# A minibinder interface with a nuclear transport factor 2 family protein

The starting design, a 90-residue minibinder, lay against a nuclear transport factor 2 family protein from Sneathiella, using mainly its third helix and a short strand. All structures and outcomes here reflect how a predictive model saw the interface, and none was measured in a laboratory.

Target sequence: MRTNEDIVFEFLNNLKNHEPERFISQLANDAEIHVCLGNQIHSDSYAATFIGKKGAHNLFNICRQFLKIKEFKPTDFHHEDHKMIVRGDLECVLTPNNEPWSSSWMQIWTFRNDLISKLRIFADFHTTANRTLPGLEKVIQERSQENYGNSH

Starting binder: SEEEVEELLDELFDLYEEAVENPELIKEIAESIEETAPEALEAIIAAGSNPADIIFVFFIVDFVKSALDDDDDDDDDVPPIRITRNRRRR

Computed backbone of the complex, before any changes:
């Protein structure tokens, strides 16, 4: 019998290792995955809701198109009733321009009968790479402010 | 520029909303999205390659590809993806 933490590690590894059938099999038939991304530059936030196993397959394919995942690291688990709050880090490369990025993320997991029935993902991204040589000073200053999780 | 990125993302989101409201026009709207999305990606890269902006474009492009997929018999009942964009003010 698997723990809920084991389910989290397996799910994230299935995404990282390009295992779509295993990724989908962990979801309830009516599962919903919510992704919320912050954007300090535009003062916008973007969200998408992927519904059912079909929606999850779309999310899997989107991630494969623009991300190469280097590390997907859950670091903290908090259990509350039938939910689990997971915090962690992601290190990746954006495929369009091979630029390295990091993310601090938080996820809220809801389980039903050992399947994932709802997953809410909140992520901010920040880069350690300098886009240009004149931008290096900005990156260094922005790292001194990293308690917010993203800067350009 | 940041302003150029915002304008192109506004345009993409408006096209997405039109496609949701008018699914019979998906083919025509998809042509507009396919024309605008590369411009948006170019602007995003020039402005600093913010991953949230890039991911948002991919959400919209993938929605269109899913909506055009003829071999998906059960796609007509419920859209598998819903996209929102929250702005500071309306």
């Amino acid at each position: 019998m698997r723990t809920n933490e084991d389910i989290v590690f397996e799910f994230l590894n299935n995404l990282k290792n390009h295992e779509p059938e295993r990724f989908i099999s962990q979801l309830a038939n009516d599962a919903e995955i919510h992704v919320c991304l912050g954007n300090q530059i535009h003062s916008d936030s973007y969200a998408a809701t992927f519904i059912g196993k079909k929606g999850a397959h779309n999310l899997f394919n989107i991630c494969r198109q623009f991300l190469k995942i280097k590390e997907f690291k859950p670091t903290d688990f908090h259990h509350e009733d039938h939910k689990m709050i997971v915090r962690g880090d992601l290190e990746c490369v954006l495929t369009p321009n091979n630029e390295p990025w990091s993310s601090s993320w938080m996820q809220i997991w809801t389980f039903r009968n050992d399947l994932i029935s709802k997953l809410r993902i909140f992520a901010d991204f920040h880069t350690t790479a300098n886009r240009t040589l004149p931008g290096l000073e900005k990156v260094i200053q922005e790292r001194s402010q990293e308690n917010y999780g993203n800067s350009h | 520029s940041e302003e150029e990125v915002e304008e192109l993302l506004d345009e993409l989101f408006d096209l997405y909303e039109e496609a949701v409201e008018n699914p019979e026009l998906i083919k025509e709207i998809a042509e507009s999205i396919e024309e605008t999305a590369p411009e948006a990606l170019e602007a995003i890269i020039a402005a600093g390659s913010n991953p949230a902006d890039i991911i948002f474009v991919f959400f919209i492009v993938d929605f269109v590809k899913s909506a055009l997929d003829d071999d998906d018999d059960d796609d007509d009942d419920v859209p598998p993806i819903r996209i929102t964009r929250n702005r500071r003010r309306r």

Helix 3 presented Pro51, Ile55 and Phe59 to a largely hydrophobic surface of the target. The binder's strand paired with the target's Ser45 to Ile51 through backbone hydrogen bonds. Each design was compared with the best so far, called the parent sequence.

## The paired strand, helix 3 and the acidic loop

The first substitution, Asn86Tyr, altered a strand residue whose backbone bonded to the target's Ser45. Predicted binding was essentially unchanged. Tyrosine kept the bond and added packing on Ser45, suggesting that the backbone mattered more here than the side chain. The parent sequence was retained.

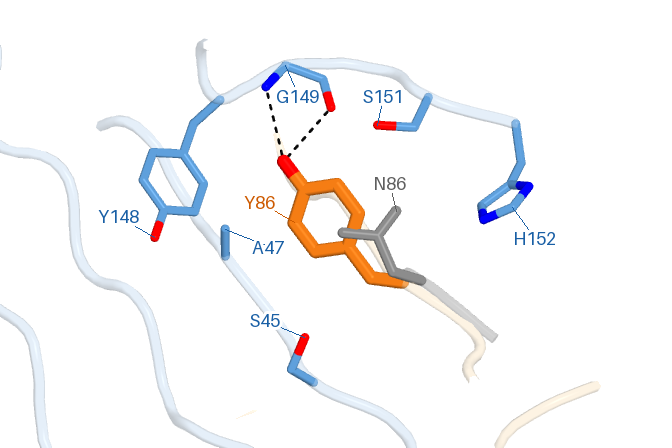
Asn86Tyr near the target's Ser45 and Ala47, overlaid on the new pose, with the old side chain gray, the new one orange and target residues blue. Throughout, dashed lines are the polar contacts of just the one model drawn; only those that persist from model to model count as bonds in the text.

Phe56Gln, Phe59Leu and Asp74Tyr were made together. Phe56 had rested on the target's Tyr46, and Phe59 on Val35, Leu37, Ala48, Phe50 and Ile62, while Asp74 had no steady partner. The design came out far behind in the prediction. Gln56 still touched Tyr46 and Tyr74 stayed free, but Leu59 lost Val35 and Leu37. Thinner hydrophobic packing was a plausible cause, though no single substitution could yet be blamed.

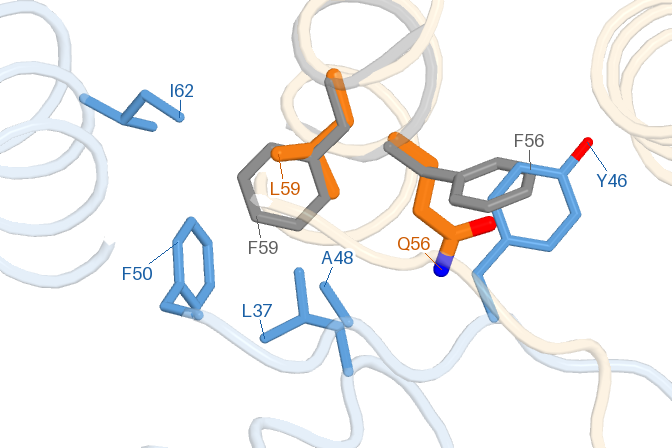
Phe59Leu and Phe56Gln, overlaid, with the target's Leu37, Tyr46, Ala48, Phe50 and Ile62.

Asp75Gly removed a charge from the binder's acidic loop, at a position with no lasting target contact. By the model, binding was about as likely as before. Glycine also found no partner, consistent with a position outside the interface.

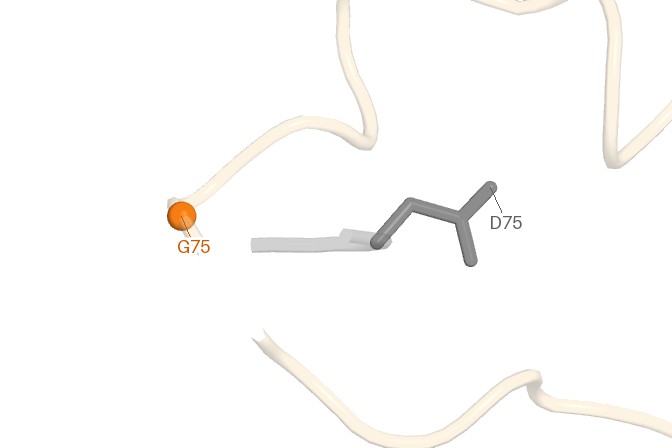
Asp75Gly, overlaid, with no target residue close enough to draw.

Phe59Leu was then made alone, at the ring that lay among the target's Val35, Leu37, Ala48, Phe50 and Ile62. It was predicted to impair binding severely. Leucine reached only Phe50, and the binder's Ile55, Ser66 and Ile81 also lost contacts. The smaller side chain probably could not fill the space, and this alone could have explained the earlier combined loss.

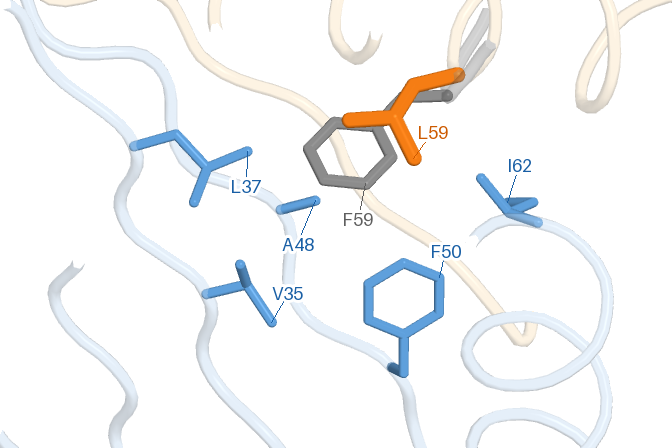
Phe59Leu among the target's Val35, Leu37, Ala48, Phe50 and Ile62.

## Side chains along the helix and strand

Another design combined Pro51Ser, Asp53Gly and Phe58Asn. Pro51 had packed against the target's Leu94, Trp101 and Phe125, Asp53 had hydrogen-bonded to Asn39, His42 and Tyr46, and Phe58 had touched Phe66. This binder was far less likely to bind, by the model, and could not be placed reliably. Losing nonpolar surface and hydrogen bonds together may have undermined the helix's fit.

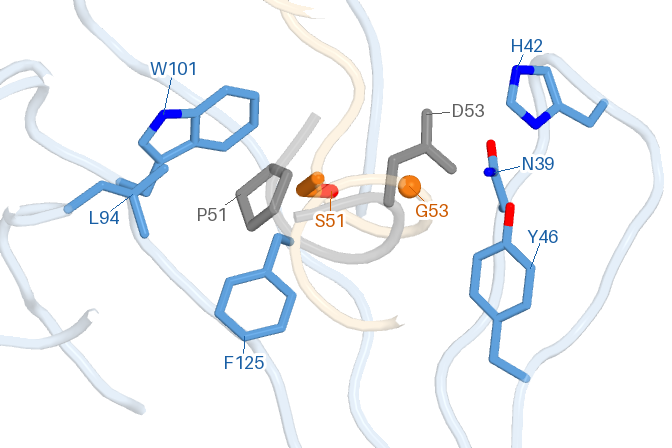
Pro51Ser and Asp53Gly on the earlier pose, with the target's Asn39, His42, Tyr46, Leu94, Trp101 and Phe125.

Leu9Gly, Asp75Glu and Arg82Ala followed. Leu9 had grazed the target's Tyr46, Asp75 had been free, and Arg82 had paired with Thr49 while packing on Thr49 and Ile51. The prediction put the design far behind, with no dependable binding arrangement. Glycine may have destabilized helix 1, or alanine may have weakened packing across the strands; the effects could not be separated.

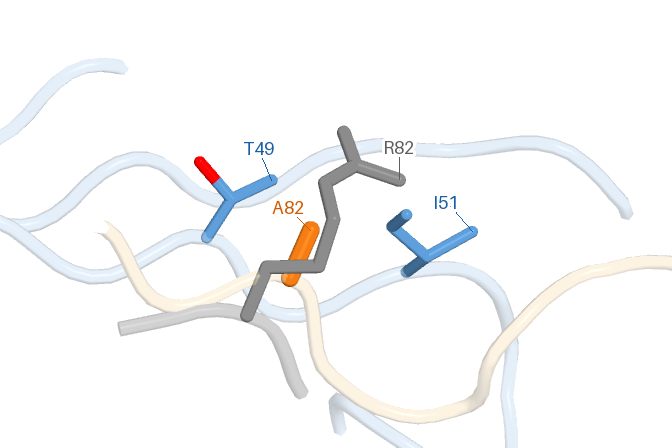
Arg82Ala opposite the target's Thr49 and Ile51.

Ile81Gln replaced a strand residue that packed on the target's Ala48 and Phe50. Binding was predicted to suffer. Glutamine kept Phe50 but lost Ala48, and its polar amide was probably a poor match for a surface shared with the binder's Phe59.

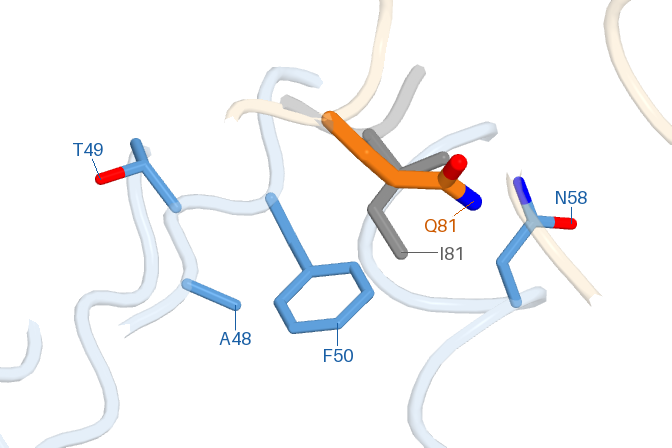
Ile81Gln beside the target's Ala48, Thr49, Phe50 and Asn58.

Ala52Leu, Asp62Leu and Arg85Lys changed residues that had, respectively, touched the target's Tyr46, touched Ile62, and formed a salt bridge with Asp44 while packing on Tyr46. Together they were predicted to impair binding greatly. Leu52 extended to Leu37, Gly38 and Asn39, and Leu62 to Asn58, but Lys85 lacked the salt bridge and the binder's Phe59 lost Val35. Crowding at position 52 or the missing charge pair might have outweighed the added packing. The starting design remained the parent sequence.

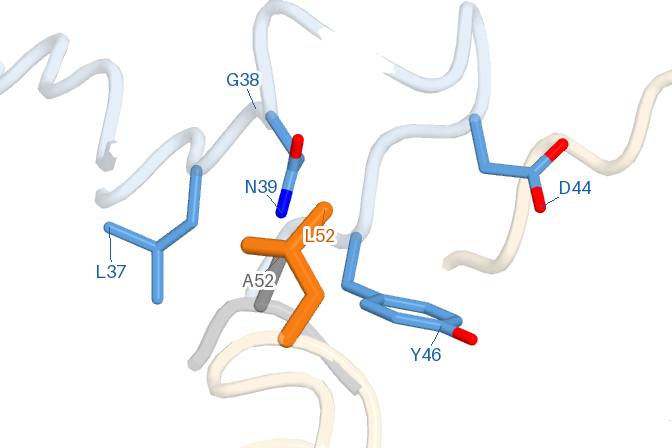
Ala52Leu near the target's Leu37, Gly38, Asn39 and Tyr46.

Asp62Glu lengthened an acidic side chain that had only packed against the target's Ile62. This design came out ahead in the prediction and became the parent sequence. Glutamate kept that contact, packed on Asn58 and hydrogen-bonded to Asn58 and Asn61. The extra methylene apparently brought the carboxylate within reach of these amides on the target's helix.

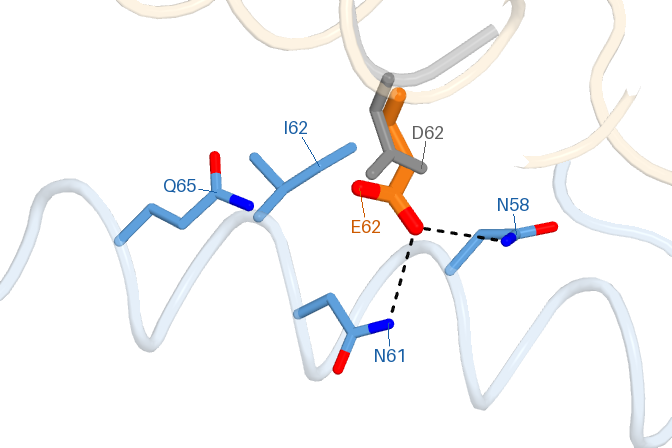
Asp62Glu facing the target's Asn58, Asn61, Ile62 and Gln65.

## The rim of the interface

Glu6Asp shortened a helix 1 residue lying near the like charge of the target's Asp44. The prediction hardly moved. Aspartate was no longer close to Asp44 and only brushed His42, so the original repulsion had probably cost little.

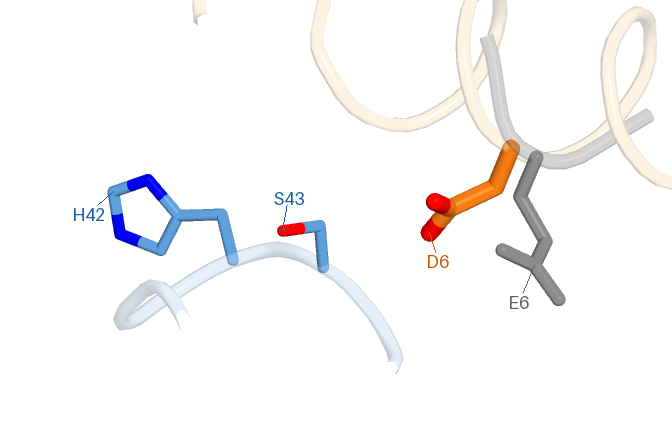
Glu6Asp near the target's His42 and Ser43.

Asp74Phe put an aromatic ring in the acidic loop, where aspartate had made no stable contact. The design finished level with the parent sequence in the prediction. Like tyrosine before it, phenylalanine failed to engage the target, presumably lying too far away.

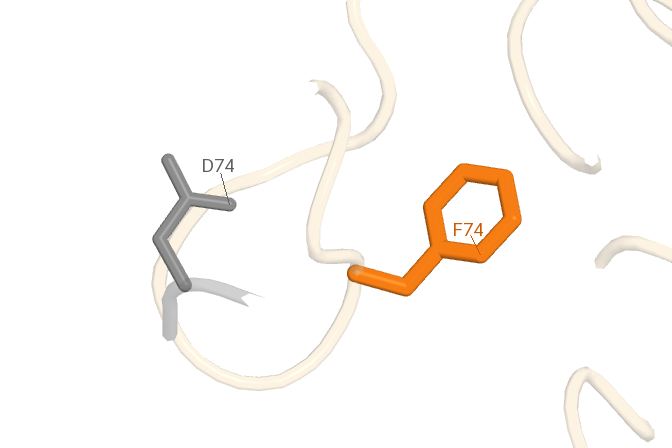
Asp74Phe, overlaid, with no target residue within drawing range.

Ser49Gln, Ile81Phe and Asn86Leu came as a set. Ser49 had hydrogen-bonded to the target's Asn97, Ile81 now packed on Phe50 and Asn58, and Asn86 paired with Ser45. The model found binding about equally likely. All these contacts survived, while Gln49 added packing on Leu94, Glu99 and Trp101, and Leu86 on Ser45. Position 81 seemed to accept another hydrophobic residue, although opposing effects could have cancelled. The set was not kept.

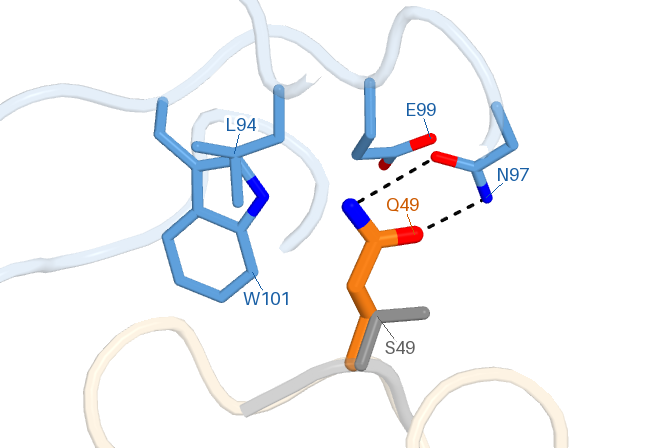
Ser49Gln with the target's Leu94, Asn97, Glu99 and Trp101.

Pro80Thr altered the residue just before the strand, which bonded to the backbone of the target's Ile51 and packed on Lys54. It was predicted to leave binding much the same, and proline stayed. Threonine preserved both contacts and added a hydrogen bond to Asn58, perhaps too exposed to water to contribute much.

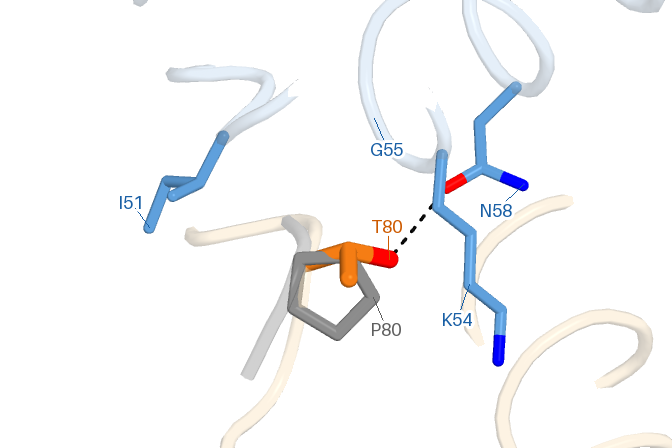
Pro80Thr near the target's Ile51, Lys54, Gly55 and Asn58.

## The first turns of helix 3

Asp53Gln, Ile55Leu and Asn86Tyr were introduced together. In the parent sequence, Asp53 hydrogen-bonded to the target's Tyr46, Ile55 packed on Leu37, Phe66 and Phe125, and Asn86 paired with Ser45. The combination was predicted to improve binding, and all three substitutions were carried forward. Gln53 packed on Tyr46, Leu55 gave up Phe125, and Tyr86 reached Gln40. The binder's Pro51 and Ile54 also gained contact with Phe66, so the helix may have seated better. Asn86Tyr had been neutral in the starting design, but no substitution could be credited individually here.

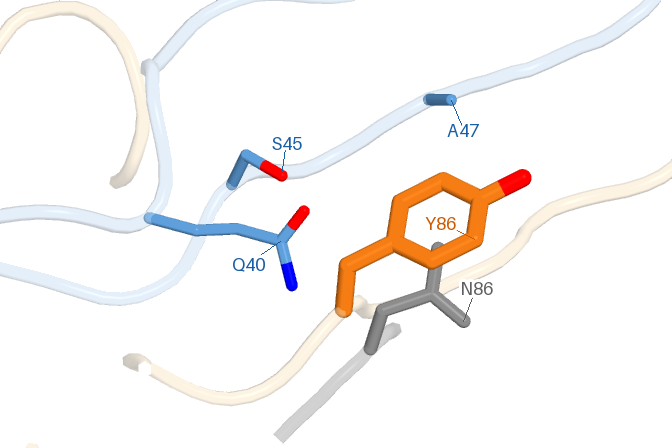
Asn86Tyr with the target's Gln40, Ser45 and Ala47.

Ala52Pro, Phe56Tyr and Ile83Val were applied to this new parent sequence. Ala52 had touched the target's Leu37 and Tyr46, Phe56 had lain on Tyr46, and Ile83 had barely reached Ala47 and Ala48. The result was less likely to bind, by the model. Tyr56 and Val83 kept their partners and Pro52 added Gly38, Asn39 and Phe125, but the binder's Pro51 lost Phe66, possibly because the helix had shifted.

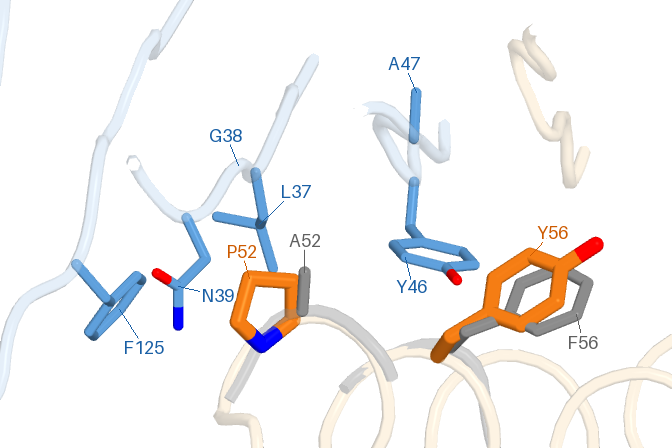
Ala52Pro and Phe56Tyr near the target's Leu37, Gly38, Asn39, Tyr46 and Phe125.

Ala52Pro on its own replaced the methyl group resting against the target's Leu37 and Tyr46. It fell behind in the prediction. Proline added Gly38, while the binder's Tyr86 and Arg87 lost Gln40, and Arg88 lost its bond to Asp44. The bulkier ring may have disturbed the fit against this target loop, an explanation also consistent with the design containing Leu52.

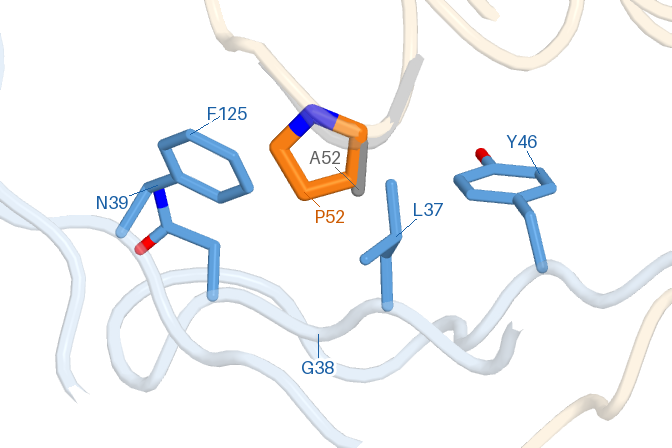
Ala52Pro against the target's Leu37, Gly38, Asn39 and Tyr46.

Pro51Asp placed a charge where proline had packed on the target's Phe66, Leu94, Trp101 and Phe125. The substitution was predicted to impair binding. Aspartate retained only Trp101 and Phe125, and the binder's Ser49 lost its hydrogen bonds to Asn97 and Glu99. A carboxylate was probably costly to bury in this nonpolar patch.

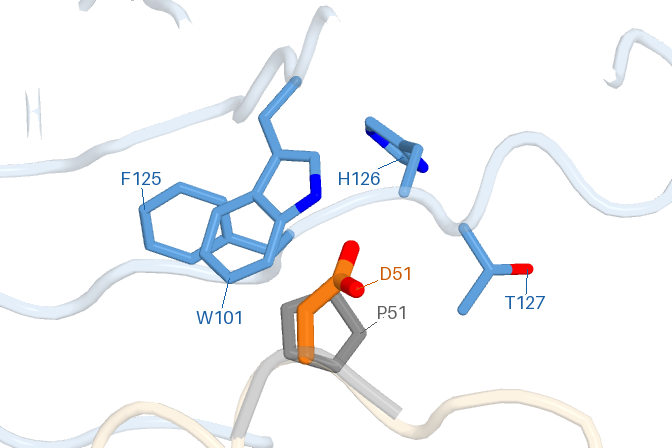
Pro51Asp, overlaid, beside the target's Trp101 and Phe125.

## What the predictions favored

The best design carried Asp53Gln, Ile55Leu, Asp62Glu and Asn86Tyr. It was far more likely to bind than the starting design, by the model, and its interface was predicted with confidence.

Final binder: SEEEVEELLDELFDLYEEAVENPELIKEIAESIEETAPEALEAIIAAGSNPAQILFVFFIVEFVKSALDDDDDDDDDVPPIRITRYRRRR

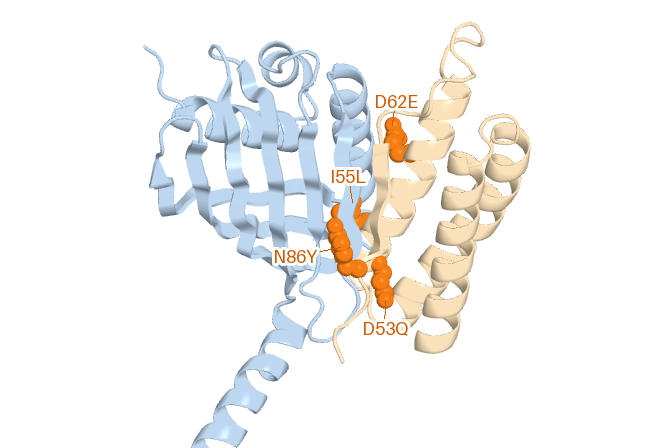
The final complex, with the target pale blue, the binder pale orange and the substituted side chains as orange spheres.

The predictions favored a hydrophobic helix face beside a paired strand. Binder position 59 called for a large aromatic ring against the target's Val35, Ala48, Phe50 and Ile62. Proline suited the nonpolar patch at position 51, alanine the apparently tight space at 52, and a hydrophobic residue position 81. At 62, glutamate had the reach to bond with the target's Asn58 and Asn61. Gln53, Leu55 and Tyr86 were favored as a group.

Substitutions tested alone at positions 6, 74, 75 and 80 made little predicted difference, and extra contacts did not by themselves signal a gain. The changes to avoid, by the model, were shrinking Phe59, placing proline at 52, and putting a charged or polar side chain at 51 or 81.